# An antibody Fv against a halobacterial output domain

The target was a halobacterial output domain-containing protein from Natrialbaceae.

Target sequence, possibly one domain of the protein: MATEHHRNDIGGNSSTDEQTYVFSPEKAPSLAVVEAVASASETDPTAIPPLYDAIEPDALDATFESASSQPGATRRVSFSYDGFDVTVDGGPAVTVTLE

Starting Fv, numbered sequentially along each chain: VH: EVQLVESGGGLVQPGGSLRLSCAASGFTFVLFLMNWVRQAPGKGLEWVGEILNKLNSYTTHYAESVKGRFTISRDDSKNSLYLQMNSLKTEDTAVYYCARTQLGGGYIKVYDDDDNPWGQGTTVTVSS VL: DIVMTQTPLSLSVTPGQPASISCKSSQSIVDSFGDDSLNWVLQKPGQSPQRLIYEASNRDSGVPDRFSGSGSGTDFTLKISRVEAEDVGVYYCMQEDSPLTFGQGTKLEIK

Co-folded model of the target and the binder:
Amino acid sequence: MATEHHRNDIGGNSSTDEQTYVFSPEKAPSLAVVEAVASASETDPTAIPPLYDAIEPDALDATFESASSQPGATRRVSFSYDGFDVTVDGGPAVTVTLE
Amino acid sequence: EVQLVESGGGLVQPGGSLRLSCAASGFTFVLFLMNWVRQAPGKGLEWVGEILNKLNSYTTHYAESVKGRFTISRDDSKNSLYLQMNSLKTEDTAVYYCARTQLGGGYIKVYDDDDNPWGQGTTVTVSS
Amino acid sequence: DIVMTQTPLSLSVTPGQPASISCKSSQSIVDSFGDDSLNWVLQKPGQSPQRLIYEASNRDSGVPDRFSGSGSGTDFTLKISRVEAEDVGVYYCMQEDSPLTFGQGTKLEIK
């Protein structure tokens, strides 16, 4: 797989309920979310609920493809999915945070 | 760049009807709930109503002053928001704005620091 | 219904001097995502509203750093560290945790 499912755990202790997953910038945010949730719930990706019940996957992906050209502009999407509070951050990498 | 362009305003007699449009671009319109806000001459901003996103079944809510007379709709394939105004009264005279918020109906939030989530407005004058 | 109360309703400020506007909500406006749903909006004379601050303290891109927002829950403040001529207009606080609710506005003038 050209893109990586690297878990870049925050350098501190993992005693919180928050988990952060970092993906290569080519990873579609919709796919990153499904993979992060499947990993966090220790479940086969085909067994978790379809993402489109929580958010339109193409619209989620499009939100980060048209990132603002303004300096300092940020883009972030939060929603509930499969019992997690999911946050997707765009930047040099696709970052998914599960709570 | 976020852009919201209202159109369809004009002069209409009391009891008349008018349909406003808002053309949206520069953001993923389908994710957002959308609002109509108005400003009577010399007055502050007043919320008119909202329409939620597709995941929230396009549910609408209205200010009491317009309930039963105004209808909000949207067409996500055209990135467009509409306000059908019926049984117009002189107190409906205002500049009408469409406005984007960060919320898609309580289940989705998009954090976006683009320049301006407000349109330029369209003027409705209701007088005999 | 949430009531947003702004004070003062009018300010007359010498250029280069600071200005401060208070906004109080009748109840907490923390949304279901845990964020303060408070925006500051400026309407310059003859123009449409423009957002300056979202989530109480975050400046929109392109907004000068002399504007700052603070507060949480029910009590919020907009500060302008050095007022300039281009800052004239009416400042509104608004909450956007459905439905939108606006303060009455604060008219800022240069004296």

All structures and binding outcomes here were computed, and none was measured.

## The heavy-chain CDR-H2 contact

Round 1 swapped L to D at position 55 of the heavy chain, where the leucine had rested against target I55. With this swap, binding was predicted to be poorer than for the starting design, which remained the baseline. The aspartate could not be placed reliably. Putting a carboxylate beside an isoleucine probably sacrificed a hydrophobic contact, and the nearby target D53 and E56 may have repelled it.

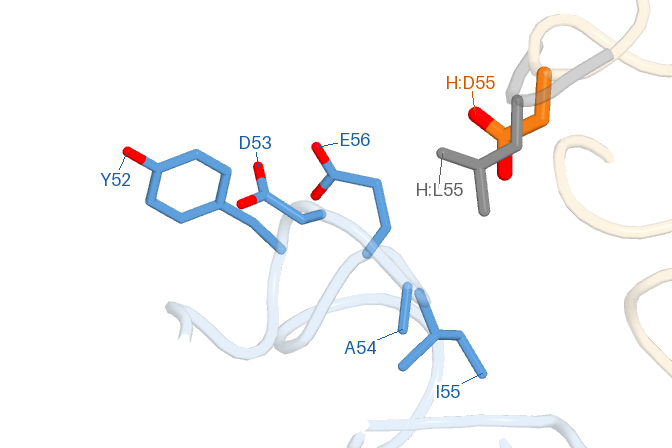
Heavy-chain L to D at position 55, with the old side chain in gray, the new one in orange and target Y52 through E56 in blue. Dashes in these pictures mark polar contacts in a single prediction; some don't hold up in repeat predictions, and the text doesn't count them.

## CDR-H3 along the target strand

Round 2 made two heavy-chain swaps, Y to E at position 111 and D to T at position 112. Y111 had lain against target R76, their backbones hydrogen-bonded, while D112 had packed against target R75 and formed a salt bridge with it. Computationally, this binder bound far more favorably than the baseline, and both swaps were carried forward.

Heavy-chain E111 kept the tyrosine's contacts, T112 still met target R75 without the salt bridge, and heavy-chain D113 gained packing against target T74. Glutamate may have suited the positive charge of target R76, although no salt bridge appeared there. The round did not separate the two swaps.

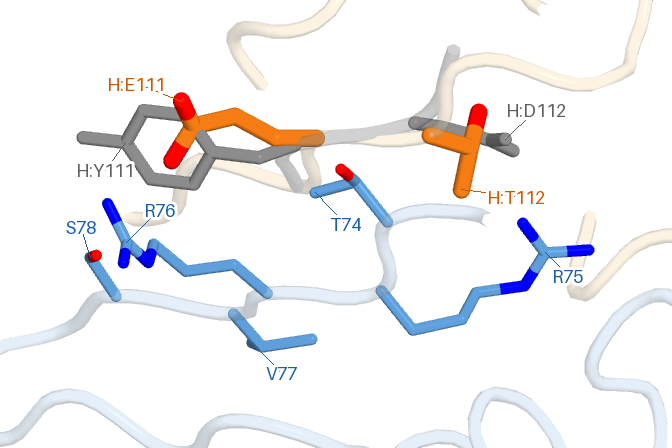
Heavy-chain Y to E at position 111 and D to T at position 112, beside target T74 through S78.

Round 3 swapped V to P at position 110 of the heavy chain, whose valine had sat against target V77. When proline went in, predicted affinity fell sharply, and the baseline stood. No dependable bound arrangement emerged. The residues on either side had paired their backbones with the target strand, so proline, with its restricted backbone angles and missing amide hydrogen, probably disturbed that pairing.

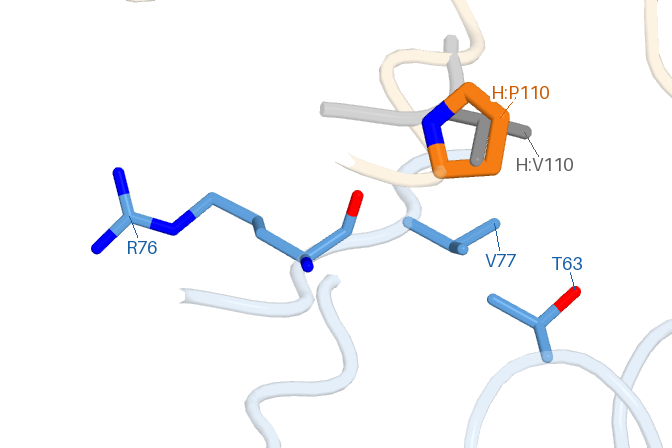
Heavy-chain V to P at position 110, with target T63, R76 and V77.

Round 4 swapped D to E at position 113 of the heavy chain. The aspartate had nestled against target A73 and T74, hydrogen-bonding to both the backbone and side chain of T74. The predicted effect was much weaker binding, so the swap was dropped.

Glutamate only grazed target G72 and T74, and heavy-chain D114 lost its salt bridge to target R75, though light-chain F33 gained contact with target F79. Because the charge was unchanged, the likely problem was reach: an extra methylene can carry a carboxylate past its partners.

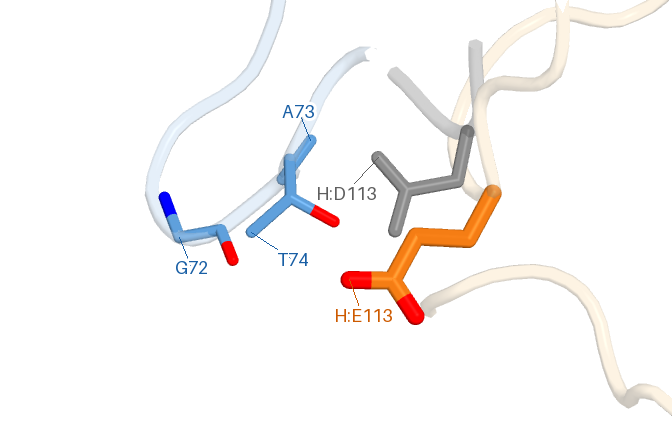
Heavy-chain D to E at position 113, with target G72, A73 and T74.

Round 5 combined I to S at position 108 with D to T at position 113, both in the heavy chain. I108 had packed against target I55, and D113 had held target A73 and T74. The variant's modelled engagement with the target faded, and neither swap was kept.

Serine merely brushed target S78 and F79, while heavy-chain L55 picked up contact with target I55. Threonine bonded to the backbone of target T74 but not to its side chain. Either the lost isoleucine packing or the rearranged hydrogen bonds could have been responsible.

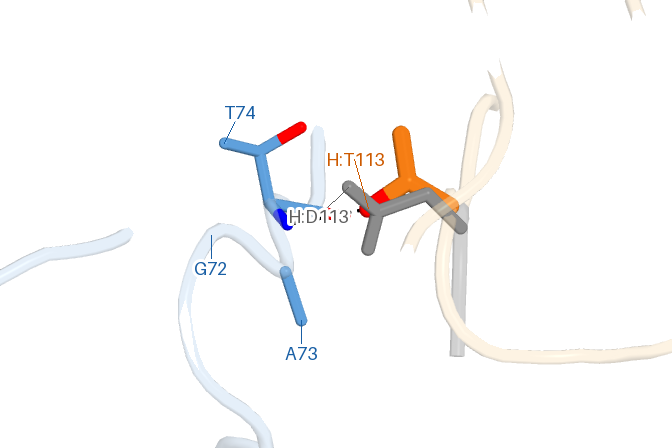
Heavy-chain D to T at position 113, with target G72, A73 and T74.

Round 6 swapped K to V at position 109 of the heavy chain, which had paired backbone to backbone with target S78. With valine there, binding was expected to be far poorer, and lysine stayed. The variant's placement was uncertain. Valine can make the same backbone bond and usually suits strands, so the contacts did not explain the result.

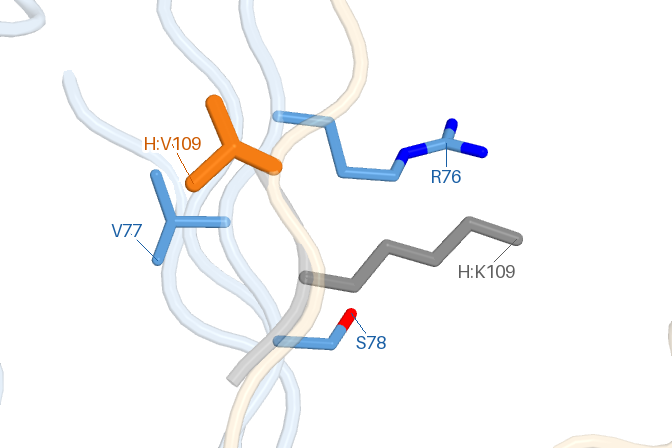
Heavy-chain K to V at position 109, with target R76, V77 and S78.

## The rim of the interface

Round 7 swapped Y to I at position 107 of the heavy chain and S to A at position 37 of the light chain. Y107 had only skimmed target S78, F79 and S80, and S37 had made no consistent target contact. In the computation, this binder compared favorably with the baseline and replaced it.

Isoleucine skimmed the same residues, alanine also lacked a steady partner, and heavy-chain L55 gained packing against target A54. An indirect effect on loop shape was plausible, but neither swap could be credited alone.

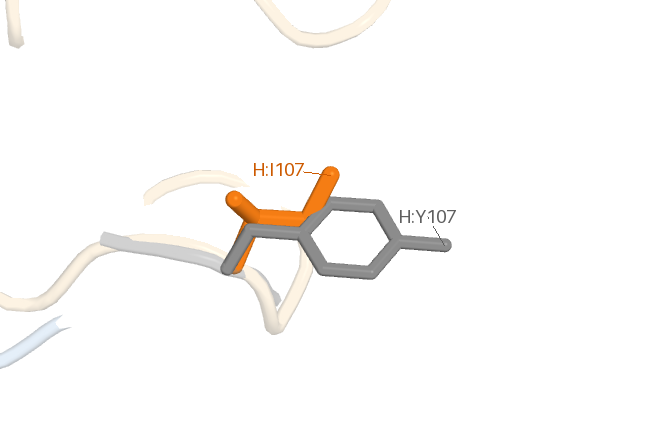
Heavy-chain Y to I at position 107, with no target residue close enough to draw.

Round 8 swapped N to L at position 56 of the heavy chain, a CDR-H2 site without lasting target contact. When leucine was put in, computed affinity fell steeply, and the swap was discarded. The complex could not be modelled with confidence, and no lost contact at this site accounted for that. Asparagine may have supported a turn that leucine could not.

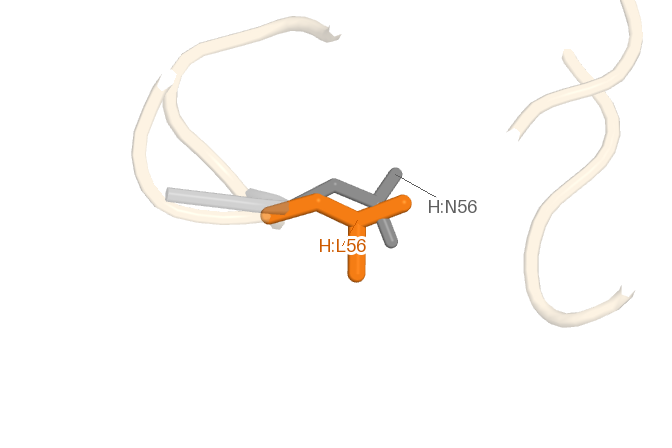
Heavy-chain N to L at position 56, laid onto the earlier design's pose, with no target residue near enough to draw.

## The helical patch and the neighboring strand

Round 9 made the heavy-chain swaps L to G at position 31 and D to Y at position 113. L31 had covered target I55 and A59, while D113 had packed against and hydrogen-bonded to target T74. The expected effect was far weaker binding, leaving the baseline unchanged. Neither new residue had a trustworthy placement. Glycine removed a hydrophobic side chain and tyrosine brought bulk to a compact polar site, so either could have done the damage.

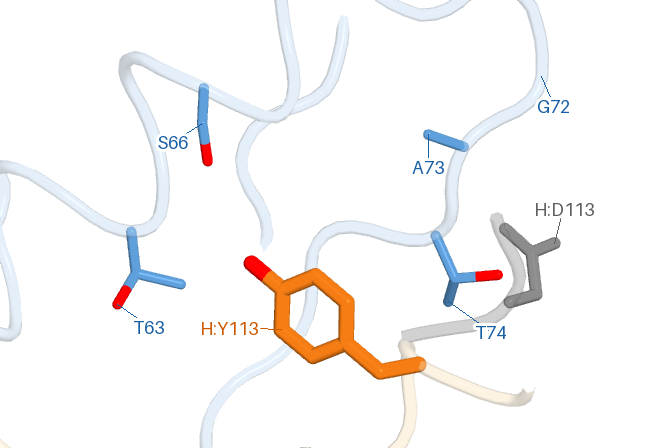
Heavy-chain D to Y at position 113, with target T63, S66 and G72 through T74.

Round 10 swapped T to E at position 112 and D to L at position 113 of the heavy chain. T112 had leaned on target R75, and D113 had bonded to target T74. Predicted engagement faded severely, and both swaps were set aside. No reliable pose was found. Leucine's side chain cannot form hydrogen bonds, which offered one explanation, although the glutamate might also have contributed.

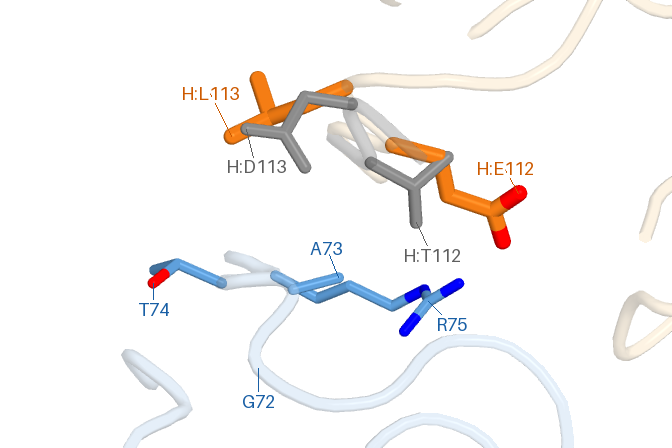
Heavy-chain T to E at position 112 and D to L at position 113, with target G72 through R75.

Round 11 swapped T to F at position 28 and V to W at position 30 of the heavy chain. T28 had fitted against target A59, A62 and T63, with a hydrogen bond to T63, and V30 had lightly touched target E56 and A59. With these swaps, binding was predicted to be much poorer, and the baseline was retained. Neither ring could be positioned with confidence. One or both may have been too large to lie against the helix.

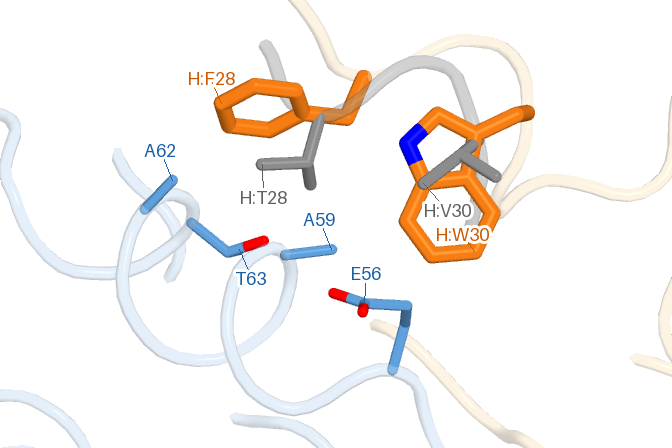
Heavy-chain T to F at position 28 and V to W at position 30, with target E56, A59, A62 and T63.

Round 12 swapped I to Y at position 107 and E to H at position 111 of the heavy chain. I107 had grazed target S78 through S80, and E111 had packed and backbone-paired with target R76. Computationally, the variant bound far less favorably than the baseline and was not kept.

Both positions retained their contacts, although heavy-chain T28 lost its packing against target T63. Removing a negative charge beside the arginine was a plausible cost, but the restored tyrosine could have shared the blame.

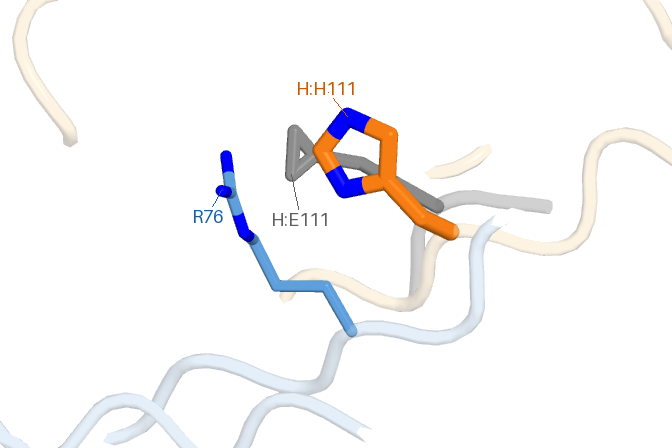
Heavy-chain E to H at position 111, with target R76.

Round 13 swapped T to V at position 28 and Q to E at position 102 of the heavy chain. T28 had met target A59, A62 and T63, whereas Q102 had no regular target partner. With both put in, predicted affinity held about level, and the baseline stayed.

Valine, similar to threonine in shape, kept the packing without the hydrogen bond, and E102 made no steady contact. Heavy-chain D115 gained a salt bridge to target R75, while heavy-chain L55 lost contact with target A54. These changes may have been minor or may have cancelled.

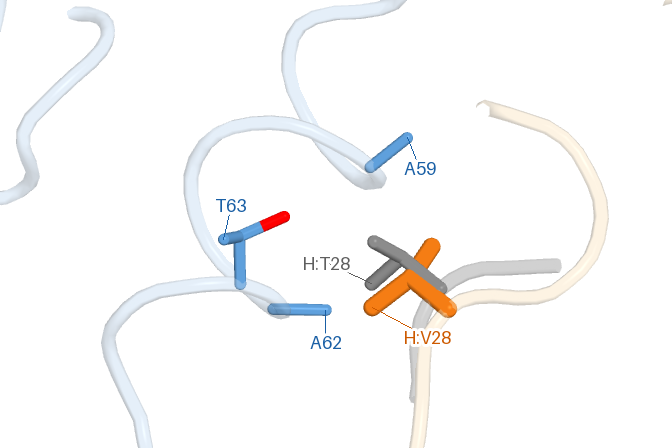
Heavy-chain T to V at position 28, with target A59, A62 and T63.

Round 14 paired T to V at position 28 with E to Y at position 111, both in the heavy chain. The threonine had touched target A59, A62 and T63, and the glutamate target R76. The computed effect was much weaker binding, and the pair was rejected.

Valine again preserved the helix packing, and tyrosine kept the packing and backbone bond to target R76. Since valine had been tolerated in round 13, albeit with a different partner, suspicion fell on position 111. As with histidine, the missing negative charge was a likely cause.

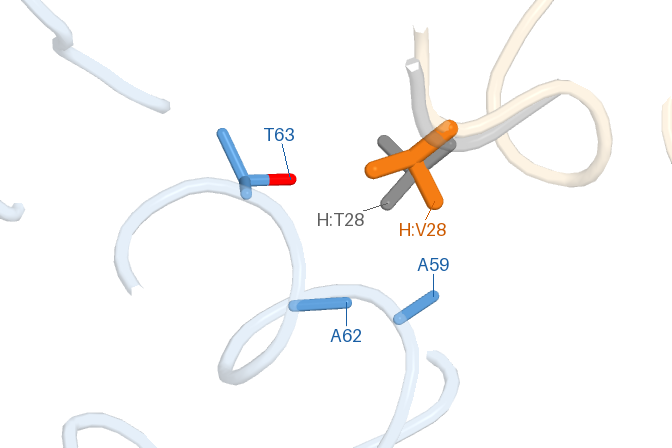
Heavy-chain T to V at position 28, facing target A59, A62 and T63.

Round 15 swapped only T to S at position 28 of the heavy chain, trimming the residue that met target A59, A62 and T63. Modelled engagement remained about steady, and threonine stayed in the baseline.

Serine kept the hydrogen bond to target T63 and added one to the backbone of target A59, but packed only against A59. Heavy-chain D114 gained a hydrogen bond to target S68, and heavy-chain L55 lost its packing on target A54. New polar contacts may have offset the reduced packing.

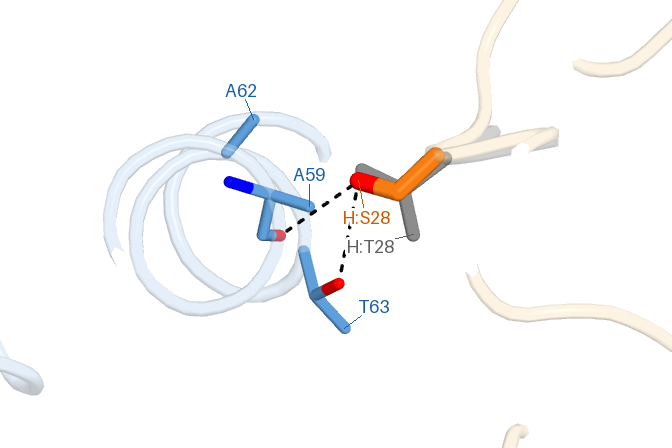
Heavy-chain T to S at position 28, with target A59, A62 and T63.

## The light-chain contact

Round 16 swapped F to L at position 33 of the light chain, whose ring had rested on target S78. With leucine substituted, binding was predicted to be far poorer, so phenylalanine was retained. The variant gave no convincing bound structure. Hydrophobicity alone seemed insufficient, and the ring's flat shape or longer reach may have mattered.

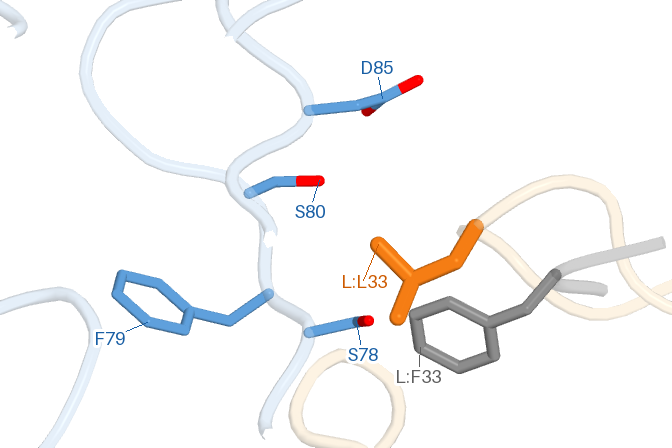
Light-chain F to L at position 33, with target S78, F79, S80 and D85.

## Beside the CDR-H2 contact

Round 17 swapped N to I at position 53 of the heavy chain, which had no persistent contact with the target. Computationally, this binder bound more favorably than the baseline, and the swap was adopted. Isoleucine made no steady target contact either, so the contacts left the gain unexplained. It may have steadied the loop carrying heavy-chain L55.

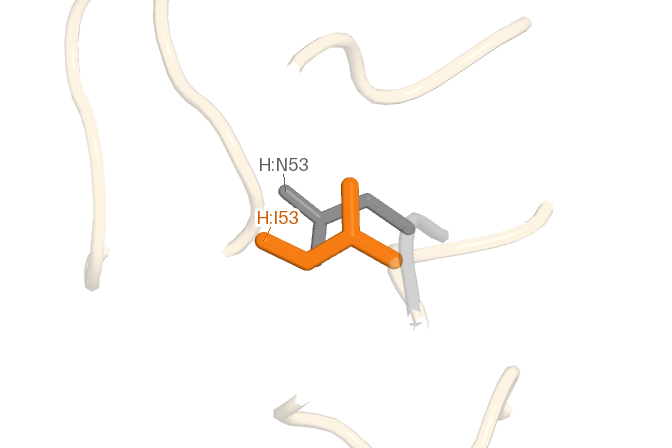
Heavy-chain N to I at position 53, with no target residue close enough to draw.

## The whole interface

The best design came from round 17. It carried heavy-chain I53, I107, E111 and T112 and light-chain A37, and was predicted to bind far better than the start, with a confidently modelled interface.

Its sequence: VH: EVQLVESGGGLVQPGGSLRLSCAASGFTFVLFLMNWVRQAPGKGLEWVGEILIKLNSYTTHYAESVKGRFTISRDDSKNSLYLQMNSLKTEDTAVYYCARTQLGGGIIKVETDDDNPWGQGTTVTVSS VL: DIVMTQTPLSLSVTPGQPASISCKSSQSIVDSFGDDALNWVLQKPGQSPQRLIYEASNRDSGVPDRFSGSGSGTDFTLKISRVEAEDVGVYYCMQEDSPLTFGQGTKLEIK

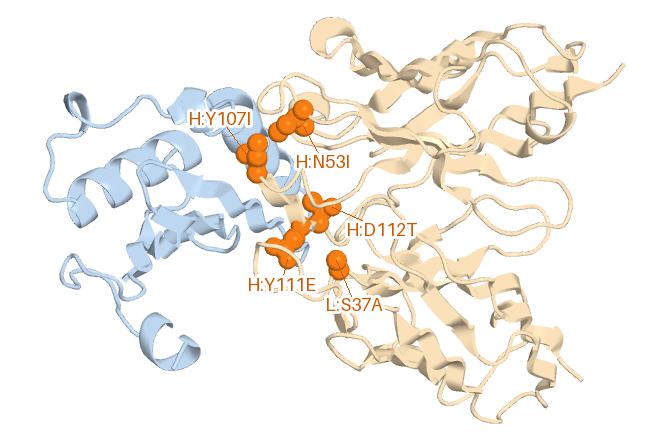
The final complex, with the target in pale blue, the binder in pale orange and side chains that differ from the start as orange spheres.

The predictions favored a heavy-chain CDR-H3 running along the target strand, with K109 and E111 backbone-paired to target S78 and R76, and V110 against target V77. Negative charge appeared useful at specific sites: heavy-chain E111 lay beside target R76 and heavy-chain D114 bridged to target R75, yet neutral threonine served at position 112. The short heavy-chain D113 suited target T74, and every variant replacing it fared worse, though only glutamate was tested alone.

Around target A54, I55 and A59, the predictions favored hydrophobic heavy-chain L31, L55 and I108, with a small residue at position 28 facing target T63. They also preferred aromatic light-chain F33 over target S78 and, away from direct contact, heavy-chain I53 and N56. They argued against leucine at light-chain position 33 and, in the heavy chain, against aspartate at 55, leucine at 56, valine at 109, proline at 110 and paired bulky aromatics at 28 and 30.